Antibody variants against a Streptomyces LuxR family regulator

The target is a LuxR family transcriptional regulator from Streptomyces. The site is a mostly helical surface, with short loops and a mixture of acidic and basic side chains.

Target sequence: MTAPALPGPSPHGGGPAPYLTDTQTLVLHRFAEGHTCRQIARELGVSEVTVRGYSQRLQGALGAETIAHAVHLAHQLGMLNDLPRSVRRGLSPELVEVLRLVAAGMPDSRIAQVLDRPVYTVSDQVKRLRQRLGARDRSHAAVLGMAAGLVRPQDIDAA

Starting antibody Fv: VH: QVQLVQSGAEVKKPGASVKVSCKASGYTFTDSVIEWVRQAPRQGLEWMGEIFPDDGDSRLNQKFKDRVTMTRDTSTSTVYMELSSLRSEDTAVYYCARGRGSIPFYYWGQGTLVTVSS VL: DIVMTQTPLSLSVTPGQPASISCRSSQSLLKKNGITILYWYLHKPGQPPQLLIYEASNRVSGVPDRFSGSGSGTDFTLKISRVEAEDVGVYYCMQGRQYPPTFGGGTKVEIK

Predicted complex (target, then binder):
Amino acid sequence: MTAPALPGPSPHGGGPAPYLTDTQTLVLHRFAEGHTCRQIARELGVSEVTVRGYSQRLQGALGAETIAHAVHLAHQLGMLNDLPRSVRRGLSPELVEVLRLVAAGMPDSRIAQVLDRPVYTVSDQVKRLRQRLGARDRSHAAVLGMAAGLVRPQDIDAA
Amino acid sequence: QVQLVQSGAEVKKPGASVKVSCKASGYTFTDSVIEWVRQAPRQGLEWMGEIFPDDGDSRLNQKFKDRVTMTRDTSTSTVYMELSSLRSEDTAVYYCARGRGSIPFYYWGQGTLVTVSS
Amino acid sequence: DIVMTQTPLSLSVTPGQPASISCRSSQSLLKKNGITILYWYLHKPGQPPQLLIYEASNRVSGVPDRFSGSGSGTDFTLKISRVEAEDVGVYYCMQGRQYPPTFGGGTKVEIK
């Protein structure tokens, strides 16, 4: 019995199971649902050119020549069967990090310090995560994050 | 020590594109947001956007949203800013910068002069 | 967007004399935690901008104590108690209170 062959198992590289970021997974899933680059760009708050960049990276990661080919391969690999909770709520990893610290009761200036991000960046991220969760305010966002399983018990105790 | 080293000066014609690189060192590349600011002779400093190097996600100034792409290569610790459909008013020095904690634009690249002329 | 207005556009100062630069924001830069998210940068010719003052009044380590920032709410001042030749350049205020960050138009400081 032999181990799986090279090219090996870089946690960052391609292998038999492609490694996608949560953002790349979200974008792949939106393409699989038939969304256009424009619709995905609006959802993510980025340009269509940026979404085309995600498409190119997805194609490279899956060894596909087109996004349709990439979606097909993703279905065959079962990659579209199990979405992270954050992807189901349309939250990128950096938004989930912010949500967890909001749930810990941190103000934007402290979150900015902890995450090494400008305050204006964090303030915008708090606005966006509230919009994605349908939250009225920060406390409601924390409750909705807990209900969605995006906030862990240790996130609350860190405060 | 944190360093940001940018690619060299460029001369472009209107309608072309330019891609400026910014190579980071002295810290864990994926831990911090990289921002882009330009300085045009008539307009002072202008924020262009930011990129999260860990996943390549970006947030762009609305003014440039349709013309700017920000990307990165984690294997070389390098971010890129590409500005398309260049106009003469895009003549500027383009800077990459990184914050320190919550303080923005603490560490700066040396700047890249982009000249757009007929 | 928060509009940042600097005055004057330029100053010509005799070495050793004080200088004062005004910055006004279109909205308060004060956060609920009591911190005012205003920054001052100096852009010398041929160099990248450098941070002088953060959070309205805090001097960055290594910045000479002749530089001081003050103000609150919407009105801010950068003072140089004794201008030296090395202080020549364009001074910018910048708000970091909310997205997108915005700069003032700049104040050019020259030596007479």

Antibody residues are marked VH or VL and numbered sequentially along each chain; unmarked residues belong to the target. Each variant is compared with the parent, the best design up to that point. All structures and binding changes here are computed predictions, not laboratory observations.

Suppose VL p.Asn33Glu is present. Does the antibody become a poorer binder? No, it is predicted to be a better one. In CDR-L1, VL Asn33 hydrogen-bonds to Ser109. Glutamate keeps that bond, adds one to the Ser109 backbone and rests against Pro107 and Ser109. Its longer reach probably helps, although VH Ser32 loses a hydrogen bond to Asp116. This variant becomes the parent.

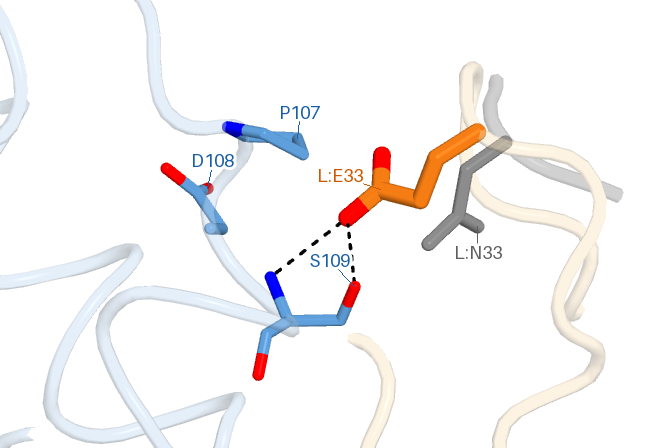
VL p.Asn33Glu near Pro107, Asp108 and Ser109, with the old side chain gray, the new one orange and target residues blue. The close-ups each come from a single predicted structure, whose polar contacts are dashed; only those that persist from model to model count as bonds in the text.

Is the VL p.Tyr99Gln variant worse at binding than the parent? No, the model finds them comparable. VL Tyr99 in CDR-L3 lies against Tyr120, Thr121 and Asp124. Glutamine gives up only Thr121, suggesting that the aromatic ring is dispensable. The parent stays.

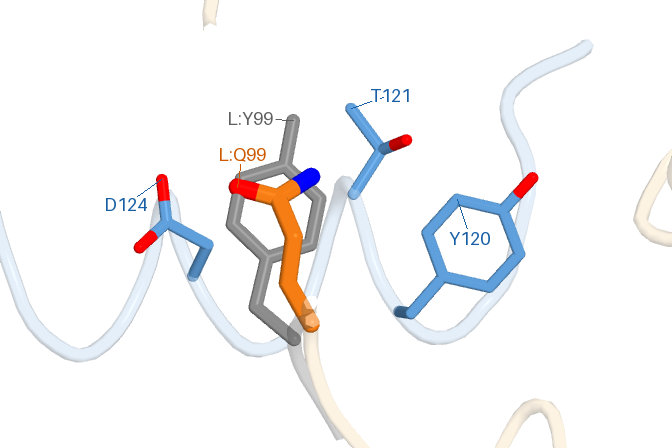
VL p.Tyr99Gln beside Tyr120, Thr121 and Asp124, with the parent overlaid on the variant's pose.

What verdict describes the predicted binding consequence of VH p.Phe52Asp? Decline. VH Phe52 in CDR-H2 packs against Glu94, Arg117 and Thr121. Aspartate loses that packing and brings a negative charge close to Glu94, already near the acidic VH Asp55 and VH Asp57. Contacts elsewhere with Ser109, Gln113 and Thr121 also slip. Lost surface and repulsion are likely causes, and the swap is dropped.

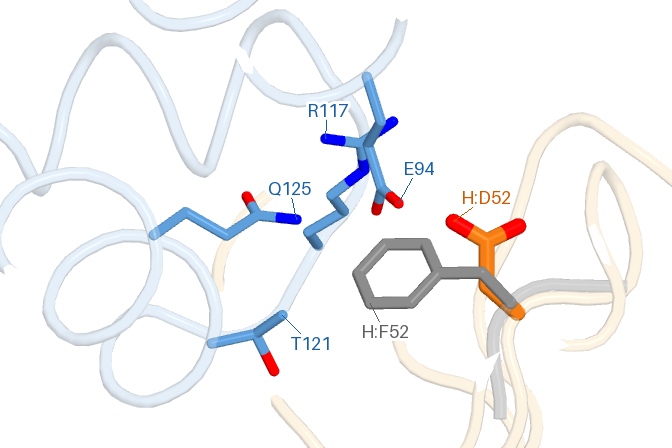
VH p.Phe52Asp with Glu94, Arg117, Thr121 and Gln125.

Is the VH p.Asp31Tyr variant a weaker or stronger partner for the target? Apparently neither, by the prediction. With either side chain, this CDR-H1 position only grazes Leu115 and Asp116, so it seems too peripheral to matter. VH Ser32 regains its bond to Asp116 without evident benefit, and the parent is kept.

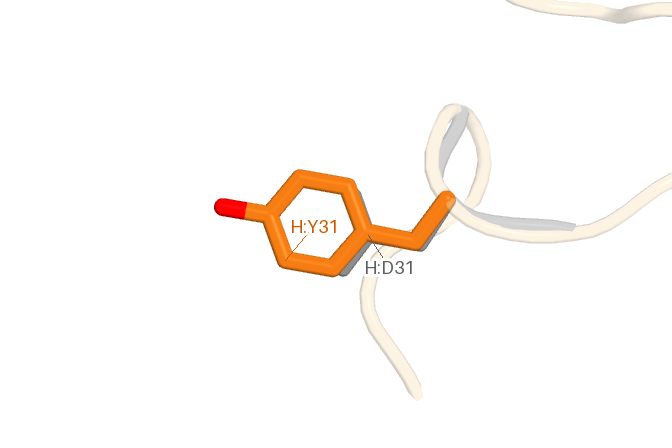
VH p.Asp31Tyr, with no target residue near enough to draw.

Is VH p.Gly99Pro + VL p.Gly96Val a gain, a loss or neutral for predicted binding? A large loss. In the parent, VH Gly99 in CDR-H3 just brushes Asp116, while VL Gly96 in CDR-L3 hydrogen-bonds to Tyr120, backbone to backbone. The variant cannot be placed reliably on the target. Proline might distort its loop, or valine might crowd the backbone bond, but their effects cannot be separated. Neither is kept.

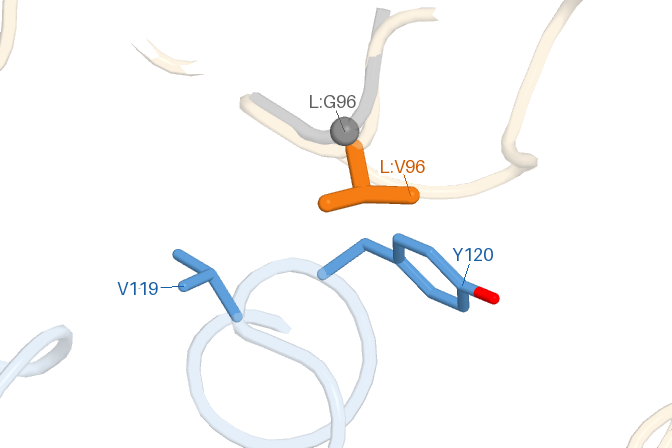
VL p.Gly96Val near Val119 and Tyr120, with the variant overlaid on the parent's pose.

If I order the VH p.Ser102Thr variant, should I expect better or worse binding than the parent's? Far worse, the model predicts. VH Ser102 in CDR-H3 sits against Ala112 and makes a backbone hydrogen bond with Gln113. With threonine, no trustworthy bound arrangement emerges, so contacts cannot explain the drop. Branching next to the backbone may fit poorly here. The parent stands.

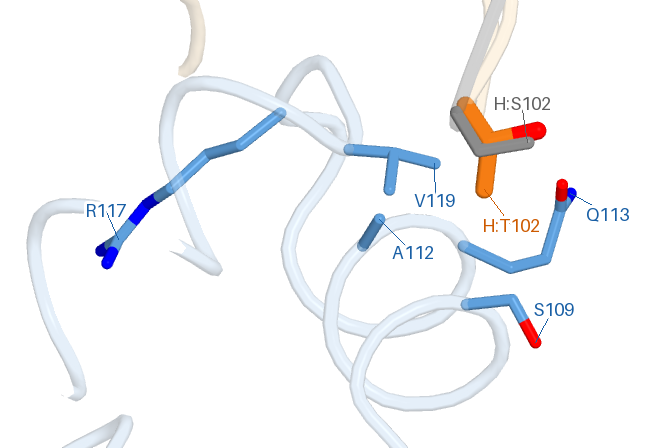
VH p.Ser102Thr overlaid on the parent's pose, near Ser109, Ala112, Gln113 and Val119.

Suppose VH p.Ser102Arg + VL p.Lys32Asp is present. Does the antibody become a poorer binder? No, its modelled binding improves. VH Arg102 keeps serine's contacts with Ala112 and Gln113, extends along Ser109 and Val119, and hydrogen-bonds to the Ser109 backbone. In CDR-L1, VL Lys32 has no lasting contact, whereas aspartate packs against Pro107 and Ser109 and bonds to the Ser109 side chain and the backbones of Asp108 and Ser109.

Aspartate often suits the exposed backbone amides where a helix begins, which may outweigh repulsion from Asp108. Meanwhile, VL Glu33 trades Ser109 for a salt bridge with Arg110, and VL Lys31 gains contact with Val119. Neither swap can be credited alone, and both are carried forward.

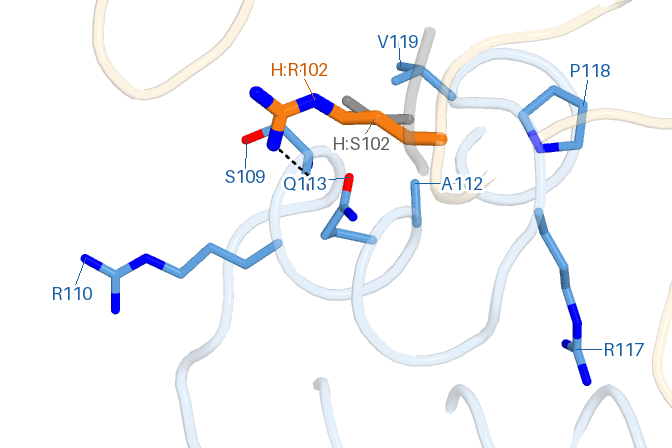
VH p.Ser102Arg among Ser109, Arg110, Ala112, Gln113 and Val119.

On this background, is the VL p.Tyr99Gln variant worse at binding than the parent? No, it is computed to be better. VL Tyr99 now only skims Tyr120 and Asp124, while glutamine packs against both. Tyrosine is well seated in the earlier parent and loosely seated in this one, which may explain why the same swap helps only here. The variant becomes the parent.

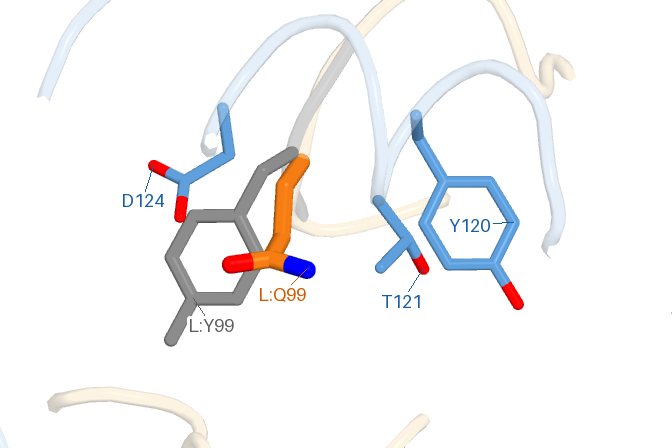
VL p.Tyr99Gln with Tyr120, Thr121 and Asp124, the preceding design overlaid on the variant's pose.

What is the expected effect of VH p.Ser32Asn + VL p.Gly96Trp on binding? Decline, and a steep one. In the parent, VH Ser32 in CDR-H1 bonds to Asp116 and VL Gly96 to the Tyr120 backbone. The variant yields no dependable complex. Bulky tryptophan plausibly blocks the approach to Tyr120, though asparagine may contribute. Both swaps are discarded.

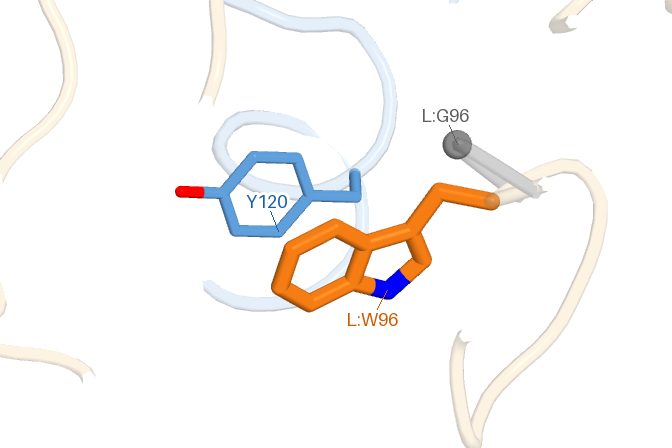
VL p.Gly96Trp beside Tyr120.

Is the VH p.Phe52Arg + VL p.Lys31Thr variant a weaker or stronger partner? Weaker, it appears from the model. VH Arg52 still touches Glu94 and gains a salt bridge with Glu97, but loses phenylalanine's packing against Arg117 and Thr121 and puts positive charge near Arg117. In CDR-L1, threonine forfeits the salt bridge from VL Lys31 to Asp108 and its packing against Asp108 and Val119. VL Asp32 also loses hold of Pro107 and Asp108. Either swap could be responsible, and neither is retained.

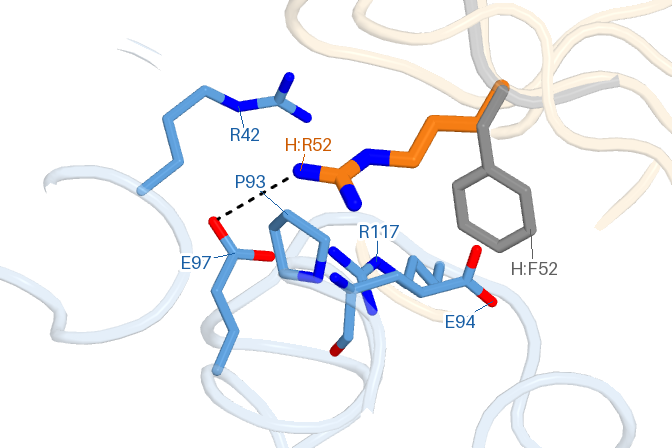
VH p.Phe52Arg near Glu94, Glu97 and Arg117, with the parent overlaid on the variant's pose.

Should VL p.Gly96Glu be labelled gain, loss or neutral? Loss, with a large fall in predicted binding. The parent's backbone bond to Tyr120 gives way to a complex too uncertain to interpret. This swap stands alone, so the position itself matters. Together with the valine and tryptophan variants, it suggests that the close approach leaves little room for a side chain. Glycine stays.

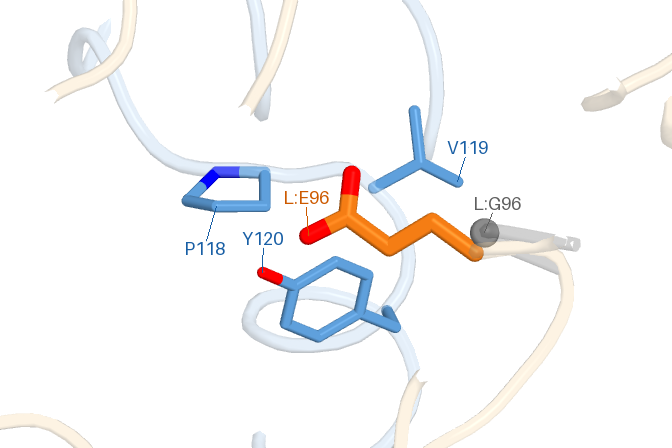
VL p.Gly96Glu overlaid on the parent's pose, beside Pro118, Val119 and Tyr120.

I am deciding whether to order VH p.Pro104Arg. Does it bind better or worse than the parent? Worse; computed binding drops sharply. VH Pro104 in CDR-H3 nestles against Pro118 and Tyr120, and the arginine variant finds no convincing placement. A long, charged chain probably cannot replace a compact ring that also stiffens the loop. The parent is unchanged.

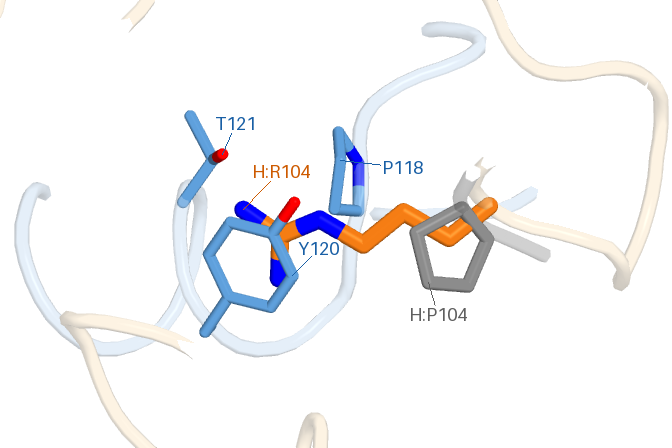
VH p.Pro104Arg overlaid on the parent's pose, near Pro118, Tyr120 and Thr121.

Suppose VH p.Arg98Asn + VH p.Arg102Asn is present. Is the antibody a poorer binder? Yes, it is predicted to be. In CDR-H3, VH Asn98 loses arginine's salt bridge with Asp116. VH Asn102 touches Ala112 and Gln113 but lacks arginine's hydrogen bonds and its reach to Ser109 and Val119. VH Ser32 and VH Gly101 also release Asp116. New bonds elsewhere to Ser123 and Arg128 apparently do not compensate. The cost cannot be assigned to either swap, and both are dropped.

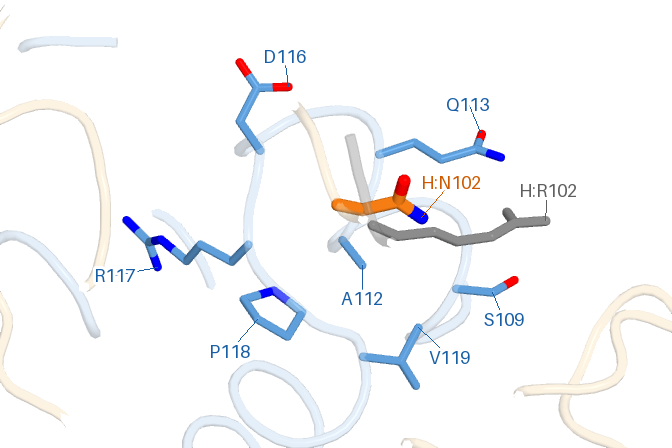
VH p.Arg102Asn with Ser109, Ala112, Gln113, Asp116 and Val119.

Is the VH p.Ser32Tyr variant worse at binding than the parent? No, their predicted binding is comparable. Tyrosine replaces serine's hydrogen bond to Asp116 with packing. VH Arg98 loses its salt bridge there, while VH Asp57 leaves Glu94 and pairs with Arg128. These changes may roughly cancel, and the parent stays.

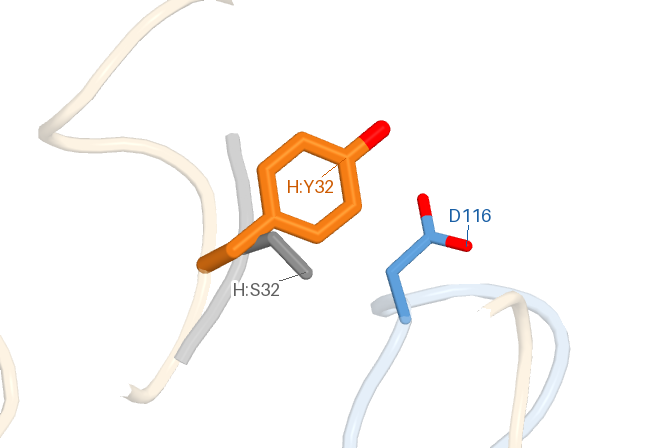
VH p.Ser32Tyr beside Asp116.

The best design overall is VH p.Ser102Arg + VL p.Lys32Asp + VL p.Asn33Glu + VL p.Tyr99Gln. It is predicted to bind far better than the start, with moderate confidence in its modelled interface.

Final sequence: VH: QVQLVQSGAEVKKPGASVKVSCKASGYTFTDSVIEWVRQAPRQGLEWMGEIFPDDGDSRLNQKFKDRVTMTRDTSTSTVYMELSSLRSEDTAVYYCARGRGRIPFYYWGQGTLVTVSS VL: DIVMTQTPLSLSVTPGQPASISCRSSQSLLKDEGITILYWYLHKPGQPPQLLIYEASNRVSGVPDRFSGSGSGTDFTLKISRVEAEDVGVYYCMQGRQQPPTFGGGTKVEIK

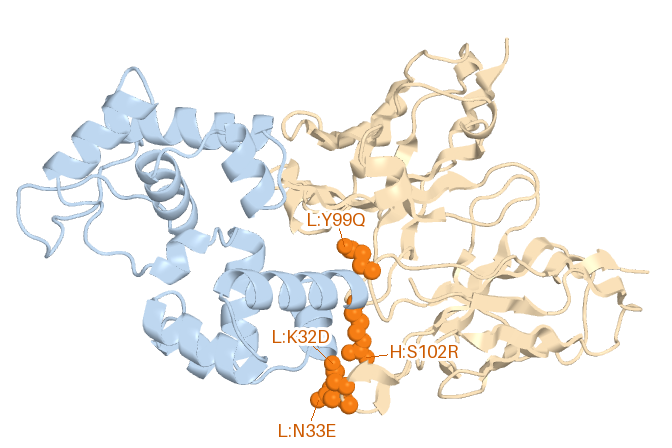
The final complex, with the target pale blue, the antibody pale orange and side chains that differ from the start as orange spheres.

What does this target want from a binder? The predictions favor a close fit around Tyr120, with VL Gly96 against its backbone, VH Pro104 and VL Gln99 alongside, and VH Glu35 supplying a hydrogen bond. They favor an uncharged aromatic, VH Phe52, between Glu94 and Arg117. From Pro107 to Arg110, they favor basic VL Lys31 followed by acidic VL Asp32 and VL Glu33, with the long VH Arg102 reaching in nearby, although VL Asp32 and VH Arg102 are introduced only as a pair.

Tyrosine is tolerated at VH positions 31 and 32 but adds nothing. The predictions argue against replacing VL Gly96, putting aspartate or perhaps arginine at VH position 52, or placing threonine at VH position 102 or arginine at VH position 104.